The target is a bacterial transcriptional activator domain-containing protein from Brevibacillus.

Target sequence: MCRGNQKCSQYIRALRRMYRLFRMGGNAVLAAGSLQRILAIAPESETDGRELIELHLEAGNCNEALRVYWQLEQFIRDELGVAMEEEAVRLYQQMRHQG

Starting minibinder sequence: MTKEEQKEIFKEKALEKIEKVVIEFPDDEDLLEKLEATLGRFFGSLDSKGEKFEDVTLDEFINALEFLAESVENERAKEALEDIIEDLREALEQ

The predicted pose of the binder on its target:
């Protein structure tokens, strides 16, 4: 996690704008790359993590989606000591029943 | 790999390099706005009769990037974009 610096939020805002641009253009590989860079800076972001999971599911990459969920859960549970948000858990359960 | 697939990968790799320039200057709203305006033409809705990104030729793509680089106010970002464009033109001529 970037410590006490507005540069980290600027990086994340810029990357989210690039993600939206690539998403709009149907460039799933580039869109996923932008989200992966966000998660490298802010691994606790369940919002960006869910977007990446959904993107992998839309591309038919169920294994990649599960890997993203598991990595996010490990960070949230192990480093922050809290449970995942219900929206993320529901998405995970949906992946398992469909897969 | 087909020539069409190679051209698509070439354009995608160029966009990845451009994203790295944006990350280098993450507080540069002028750069972001001009990039969004330039690339939005390629990612725009077909209801305006715009071209799909896969239908954009390499020359059209590179020319758009040159226009972007000319319009960017940040000289360091402009230089980085021009370096990318030079590399792309050299790769195209090989």
């Amino acid at each position: 996690m970037c410590r006490g610096n507005q540069k980290c939020s600027q990086y994340i805002r810029a990357l989210r704008r690039m993600y939206r641009l690539f998403r709009m253009g149907g460039n799933a590989v580039l869109a996923a790359g932008s989200l992966q860079r966000i998660l490298a800076i802010a691994p606790e972001s369940e919002t960006d993590g869910r977007e990446l999971i959904e993107l992998h599911l839309e591309a038919g990459n169920c294994n990649e989606a599960l890997r993203v969920y598991w990595q996010l859960e490990q960070f949230i549970r192990d480093e922050l000591g809290v449970a995942m948000e219900e929206e993320a858990v529901r998405l995970y359960q949906q992946m398992r029943h469909q897969g | 790999m087909t020539k069409e697939e190679q051209k698509e990968i070439f354009k995608e790799k160029a966009l990845e390099k451009i994203e790295k320039v944006v990350i280098e200057f993450p507080d540069d709203e002028d750069l972001l706005e001009k990039l969004e305006a330039t690339l939005g033409r390629f990612f725009g809705s077909l209801d305006s009769k715009g071209e799909k990104f896969e239908d954009v030729t390499l020359d059209e793509f590179i020319n758009a990037l040159e226009f972007l680089a000319e319009s960017v106010e940040n000289e360091r970002a402009k230089e980085a974009l021009e370096d990318i464009i030079e590399d792309l033109r050299e790769a195209l001529e090989q």

The structures and effects described here are predictions from a structural model, plausible but never measured.

In round 1, what comes of changing the binder's loop aspartate 27 to asparagine and second-helix leucine 39 to valine?

Prediction: The variant is expected to be a much weaker binder, and like any weaker variant it is dropped, leaving the parent sequence unchanged. Asp27 rests against the target's Gln10 and Leu39 against its Leu21, but the variant cannot be placed reliably. Lost charge or shorter reach could be responsible.

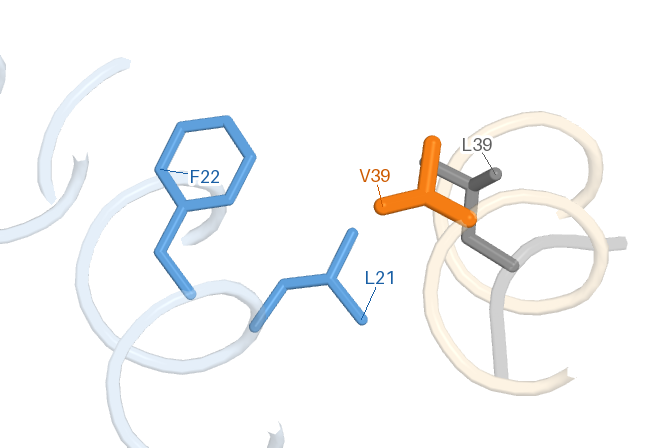
Leucine 39 to valine is overlaid on the parent pose, with the old side chain gray, the new one orange and target Leu21 and Phe22 blue. Here and below, any dashes link polar atoms that lie close in one sampled model; some don't hold up in repeat predictions, and the text doesn't count them.

Round 2 changes the binder's first-helix leucine 15 to isoleucine and second-helix glutamate 33 to asparagine. How does it fare?

Prediction: A much weaker binder is expected, with no dependable pose. Leu15 lies against the target's Phe22 and Leu30, while Glu33 only grazes its Arg17. Isoleucine branches nearer the backbone and may fit less well, and asparagine is a poor helix former.

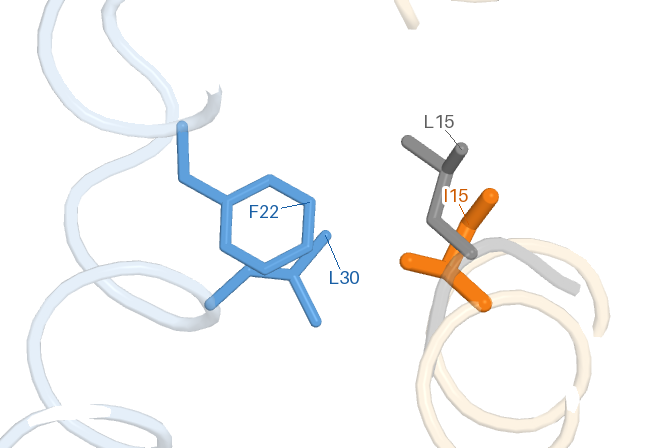
Leucine 15 to isoleucine is shown with target Phe22 and Leu30.

What happens in round 3, with the binder's first-helix isoleucine 23 to tryptophan and aspartate 27 to alanine?

Prediction: This is expected to be a far weaker binder. Ile23 nestles against the target's Tyr11 and Leu15, where a double ring may be too large. Alanine also removes the acid beside target Gln10, and no clear binding mode emerges.

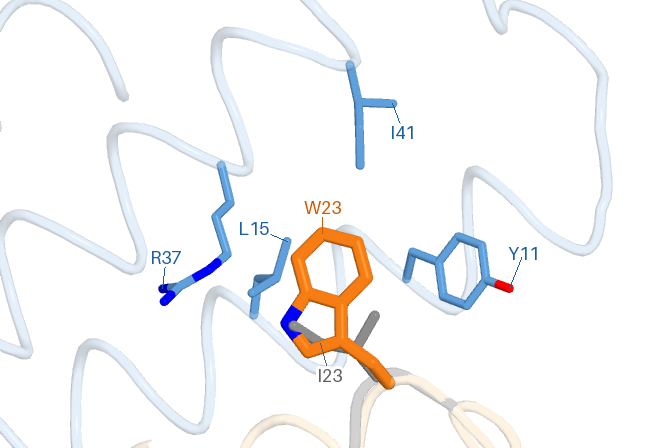
Isoleucine 23 to tryptophan appears beside target Tyr11, Leu15 and Arg37.

Round 4 takes the binder's first-helix glutamate 19 to aspartate and second-helix glutamate 36 to arginine. What follows?

Prediction: Expect a much weaker binder, of uncertain placement. Glu19 lies across the target's Leu15, Met18 and Phe22, hydrogen-bonds to its Ser34 and pairs with its Arg37. Aspartate keeps the charge but has less reach. Arg36 meanwhile turns a salt bridge with target Arg17 into a likely repulsion.

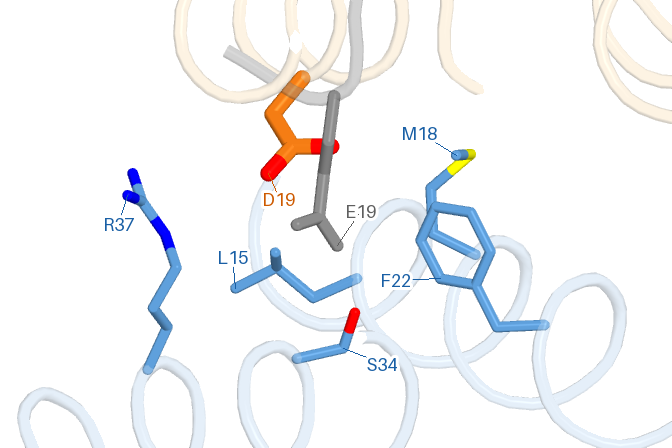
Glutamate 19 to aspartate is shown among target Met18, Phe22, Ser34 and Arg37.

How does the binder's second helix take leucine 32 to glutamine and glutamate 33 to tryptophan in round 5?

Prediction: The pair is expected to make a far weaker binder, without a settled pose. Leu32 covers the target's Ala14 and Arg17, a job polar glutamine may do poorly. Tryptophan also trades an acid near that arginine for bulk.

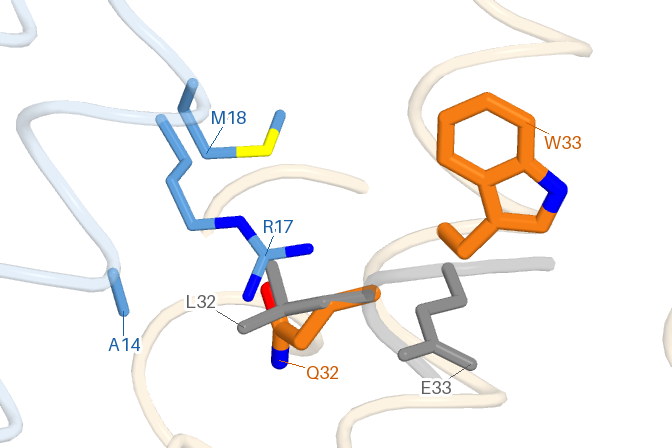
Leucine 32 to glutamine and glutamate 33 to tryptophan are overlaid on the parent pose near target Ala14 and Arg17.

In round 6, what is the effect of the binder's first-helix lysine 20 to arginine and loop proline 26 to lysine?

Prediction: A far weaker binder is expected, and its position is unresolved. Lys20 has no lasting target contact, whereas Pro26 sits against the target's Gln10 and Tyr11. Losing the rigid ring is the likelier cause, though the replacements are not tested separately.

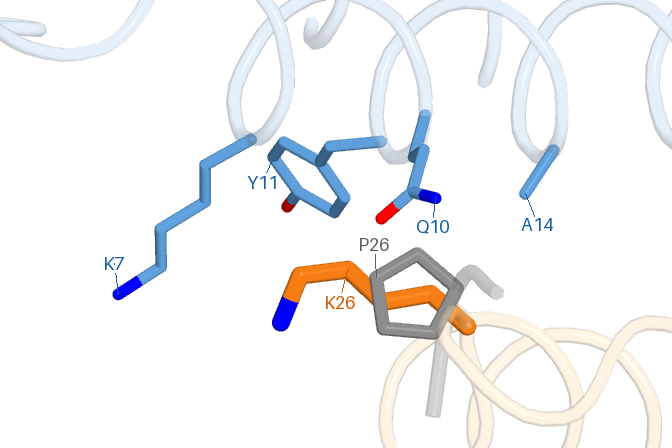
Proline 26 to lysine is drawn with target Gln10 and Tyr11.

Round 7 changes the binder's glutamate 19 to glycine and glutamate 36 to valine. What results?

Prediction: The result is expected to be a much weaker binder that docks unreliably. Glycine leaves no side chain to cover the target's Met18 and Phe22 and tends to loosen helices. Valine cannot form the salt bridge to target Arg17.

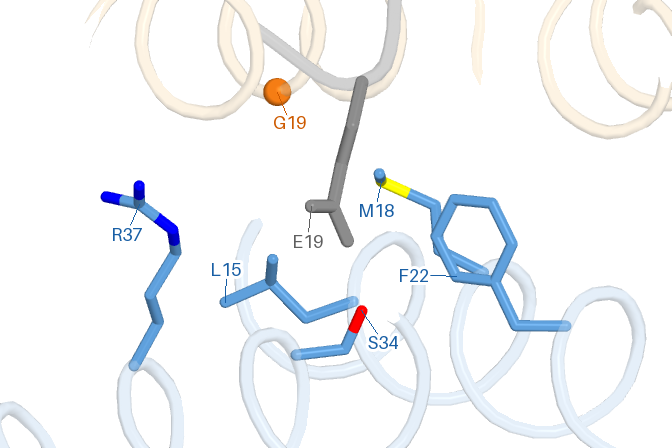
Glutamate 19 to glycine is shown facing target Met18, Phe22 and Arg37.

What about round 8, with glutamate 19 to serine and valine 22 to aspartate in the binder's first helix?

Prediction: This variant is expected to be a far weaker binder, with no trustworthy pose. Both original residues touch the target's Met18. Small serine and charged aspartate are probably poor partners for that greasy side chain.

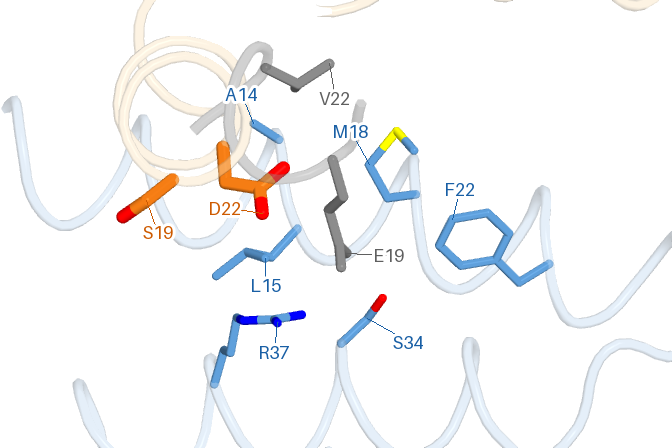
Glutamate 19 to serine and valine 22 to aspartate are overlaid on the parent pose around target Met18 and Phe22.

Round 9 tries the binder's valine 22 to phenylalanine and glutamate 33 to leucine. Which way does it go?

Prediction: It is expected to be a much weaker binder, and the complex is poorly defined. Phenylalanine is nonpolar but may crowd the space valine fills beside target Met18. Losing the acid near target Arg17 may also matter.

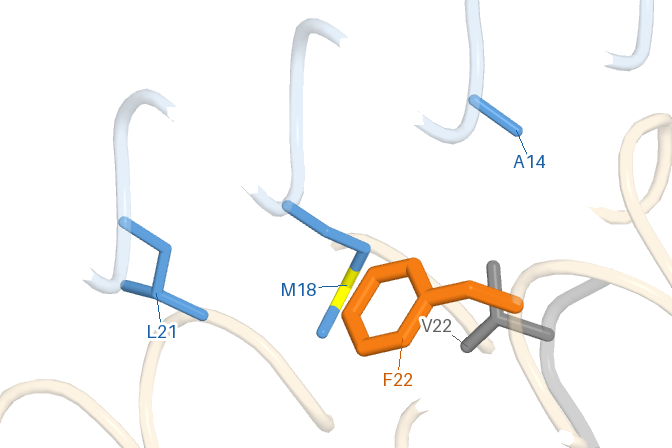
Valine 22 to phenylalanine is overlaid on the parent pose near target Ala14, Met18 and Leu21.

In round 10, how do the binder's first-helix glutamate 16 to tyrosine and loop phenylalanine 53 to isoleucine perform?

Prediction: Together they are expected to give a far weaker binder, lacking a reliable pose. Glu16 leans on the target's Leu30, and Phe53 merely brushes its Asn27. These modest contacts do not explain so large a loss.

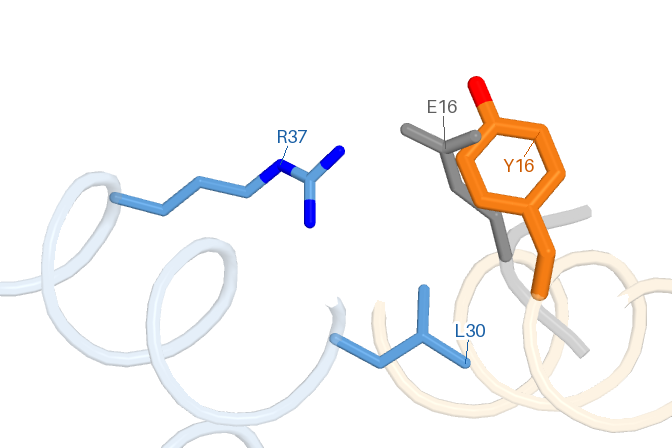
Glutamate 16 to tyrosine is shown with target Leu30 and Arg37.

Round 11 changes the binder's aspartate 27 to glutamate and third-helix glutamate 70 to serine. What is the outcome?

Prediction: The variant is expected to be a much stronger binder and becomes the parent sequence. Glu27 keeps the negative charge but touches target Gln10 more lightly than aspartate does, and position 70 has no steady target contact before or after. Elsewhere, the binder's Glu36 now lies against target Arg17 as well as pairing with it. These small shifts do not account for the size of the gain, and neither replacement can be credited alone.

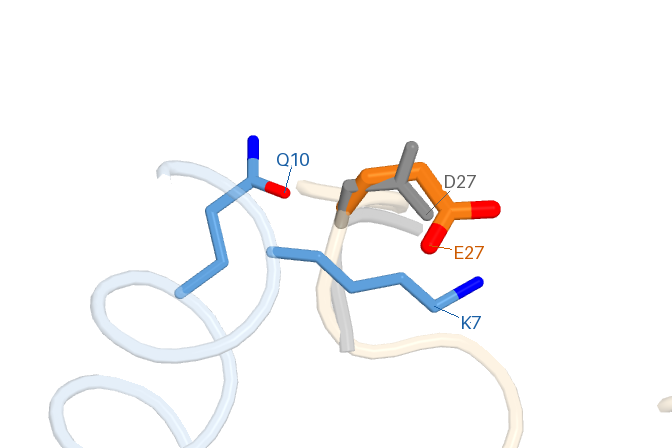
Aspartate 27 to glutamate appears near target Lys7 and Gln10.

What does round 12 bring, with the binder's first-helix isoleucine 18 to glutamate and second-helix leucine 35 to valine?

Prediction: A much weaker binder is expected, with no convincing placement. Leu35 reaches the target's Met18 and Leu21, which valine may fail to do. Ile18 hardly meets target Met18, but a charge there could disturb the binder's own core.

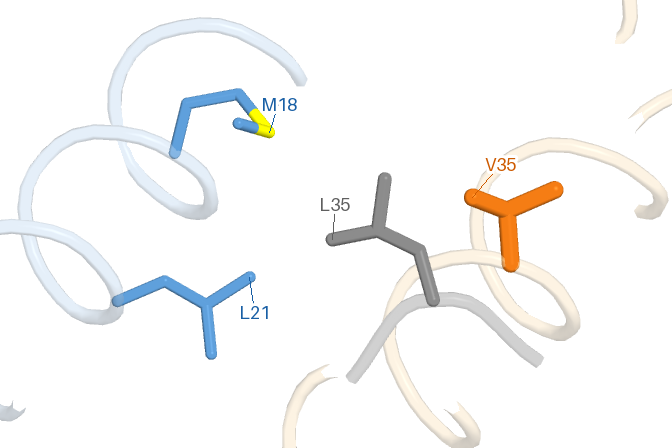
Leucine 35 to valine is overlaid on the parent pose beside target Met18 and Leu21.

Round 13 takes the binder's glutamate 27 to lysine and second-helix phenylalanine 43 to tyrosine. How does it compare?

Prediction: It is expected to be a far weaker binder, its orientation uncertain. Phe43 rests on the target's Leu21, Met24 and Gly25, where an added hydroxyl may lack room or a partner. Lysine also reverses the loop residue's charge against a target rich in basic residues.

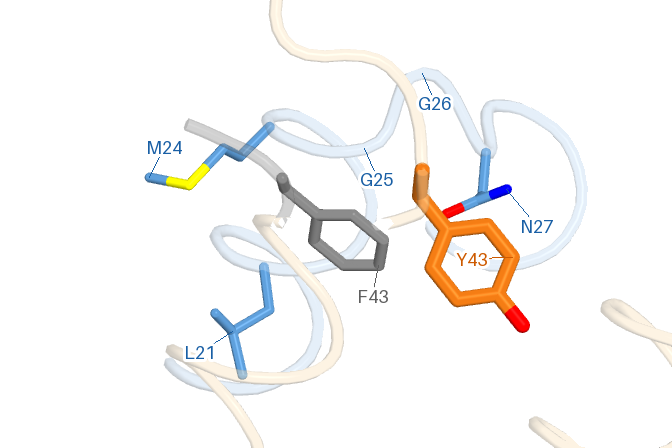
Phenylalanine 43 to tyrosine is overlaid on the parent pose by target Leu21, Met24 and Gly25.

In round 14, what follows from the binder's glutamate 19 to histidine and leucine 32 to valine?

Prediction: Expect a far weaker binder, with an unresolved pose. Histidine's stiff, polar ring may sit badly against the target's Met18 and Phe22, and valine may fall short of its Ala14 and Arg17.

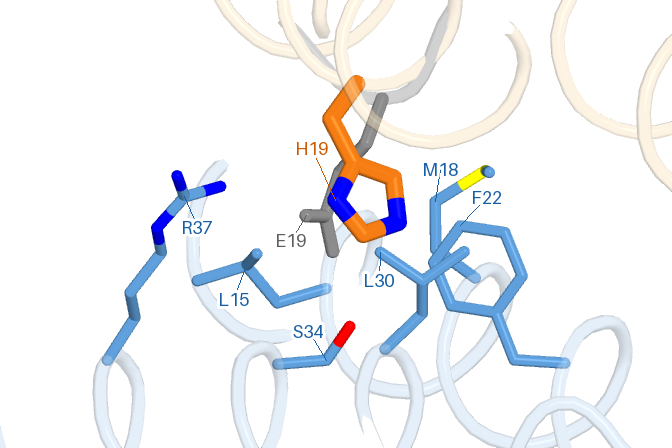
Glutamate 19 to histidine is overlaid on the parent pose among target Met18, Phe22 and Arg37.

Round 15 changes the binder's leucine 32 to lysine and leucine 35 to isoleucine. What does this do?

Prediction: This is expected to be a much weaker binder. Lys32 still covers the target's Ala14 and Arg17 but brings a positive charge close to that arginine. Ile35 loses target Met18 and only skims Leu21. The binder's Leu39 gains contact with that leucine, apparently too little to offset the repulsion and looser packing.

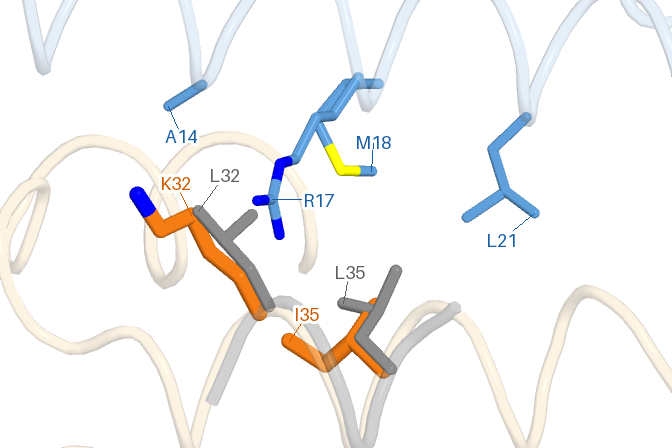
Leucine 32 to lysine and leucine 35 to isoleucine are shown with target Ala14, Arg17, Met18 and Leu21.

How does round 16 turn out, with the binder's leucine 15 to threonine and leucine 39 to phenylalanine?

Prediction: A far weaker binder is expected, and it cannot be positioned with confidence. Threonine is shorter and more polar than the leucine meeting target Phe22 and Leu30, and it branches early, like isoleucine. Leu39 only grazes target Leu21 in the parent sequence, so the ring's role is unclear.

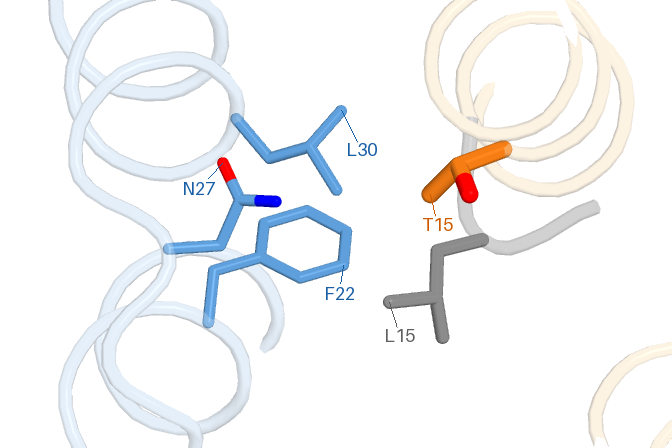
Leucine 15 to threonine is drawn near target Phe22 and Leu30.

Round 17 changes the binder's glutamate 19 to leucine and isoleucine 23 to leucine. What comes of it?

Prediction: The variant is expected to be a stronger binder and becomes the parent sequence. Leu19 keeps contact with the target's Met18 and Phe22 while giving up its Leu15, the Ser34 hydrogen bond and the Arg37 salt bridge. Leu23 retains target Tyr11 and Leu15 and adds Arg37. Elsewhere, the binder's Glu12 gains a hydrogen bond to target Asn27, and its Leu35 eases away from target Met18.

The polar bonds at position 19 are therefore dispensable in this pairing. Nonpolar coverage, which both glutamate's stem and leucine supply, may matter more, although the two replacements cannot be separated.

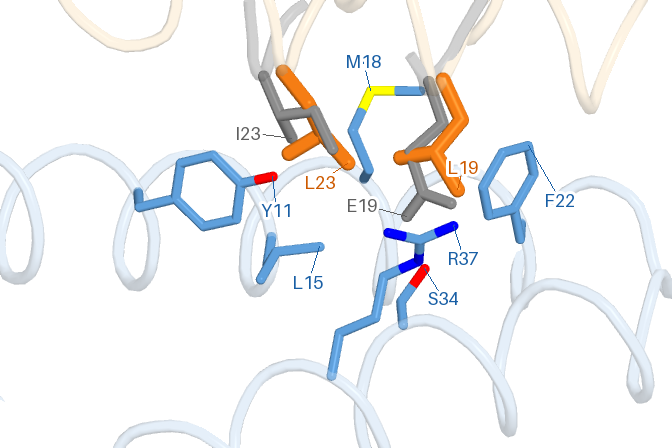
Glutamate 19 to leucine and isoleucine 23 to leucine are shown with target Tyr11, Leu15, Met18, Phe22 and Arg37.

In round 18, what happens with the binder's leucine 15 to valine and leucine 35 to proline?

Prediction: The pair is expected to make a much weaker binder, with no firm pose. Valine offers less reach toward the target's Phe22 and Leu30. Leu35 now only brushes its Met18 and Leu21, but proline probably disrupts the binder's helix.

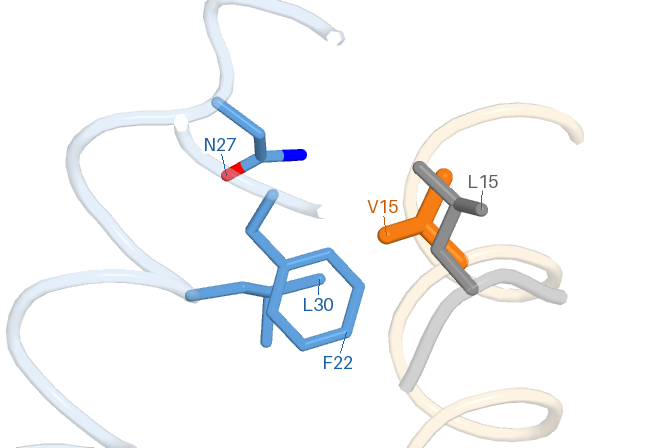
Leucine 15 to valine is overlaid on the parent pose near target Phe22 and Leu30.

Round 19 takes the binder's leucine 23 to tryptophan and proline 26 to glutamine. What is the effect?

Prediction: A far weaker binder is expected, without a clear binding mode. Tryptophan may overfill the space leucine occupies beside the target's Tyr11, Leu15 and Arg37. Glutamine also removes the rigid ring that meets target Gln10 and Tyr11.

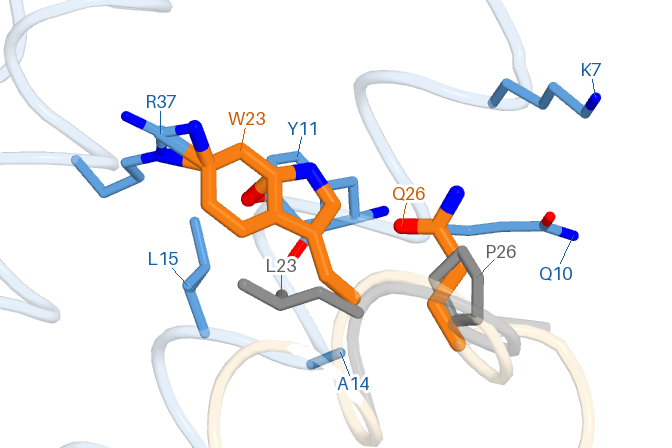
Leucine 23 to tryptophan and proline 26 to glutamine appear with target Gln10, Tyr11, Leu15 and Arg37.

The best design comes from round 17 and is expected to be a much stronger binder than the start, with a confidently modelled interface. It carries glutamate 19 to leucine, isoleucine 23 to leucine, aspartate 27 to glutamate and glutamate 70 to serine.

Final sequence: MTKEEQKEIFKEKALEKILKVVLEFPEDEDLLEKLEATLGRFFGSLDSKGEKFEDVTLDEFINALEFLASSVENERAKEALEDIIEDLREALEQ

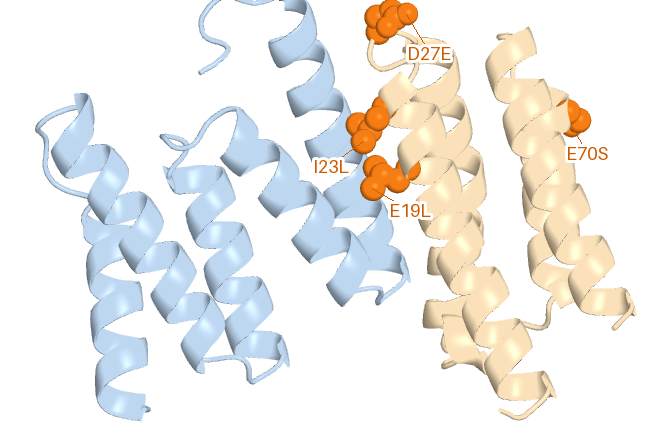
The final complex shows the target in pale blue, the binder in pale orange and the replaced side chains as orange spheres.

The predictions favor two binder helices covering the target's nonpolar patch with closely fitted side chains. On the first, Leu15 meets target Phe22 and Leu30, Leu19 and Val22 cover target Met18, and Leu23 meets target Tyr11, Leu15 and Arg37. On the second, Leu32 covers target Ala14 and Arg17, and Phe43 rests on target Leu21, Met24 and Gly25. Around these, the binder's Glu29 and Glu36 pair with target Arg17, its Glu12 hydrogen-bonds to target Asn27, and its loop keeps Pro26 and an acid at 27.

Because replacements always come in pairs, the cautions are inferences. The predictions disfavor positive charge near target Arg17, large rings at binder positions 22 and 23, small residues or histidine at 19, and exchanging the leucines at 15, 32 and 35 for shorter, polar or early-branching side chains.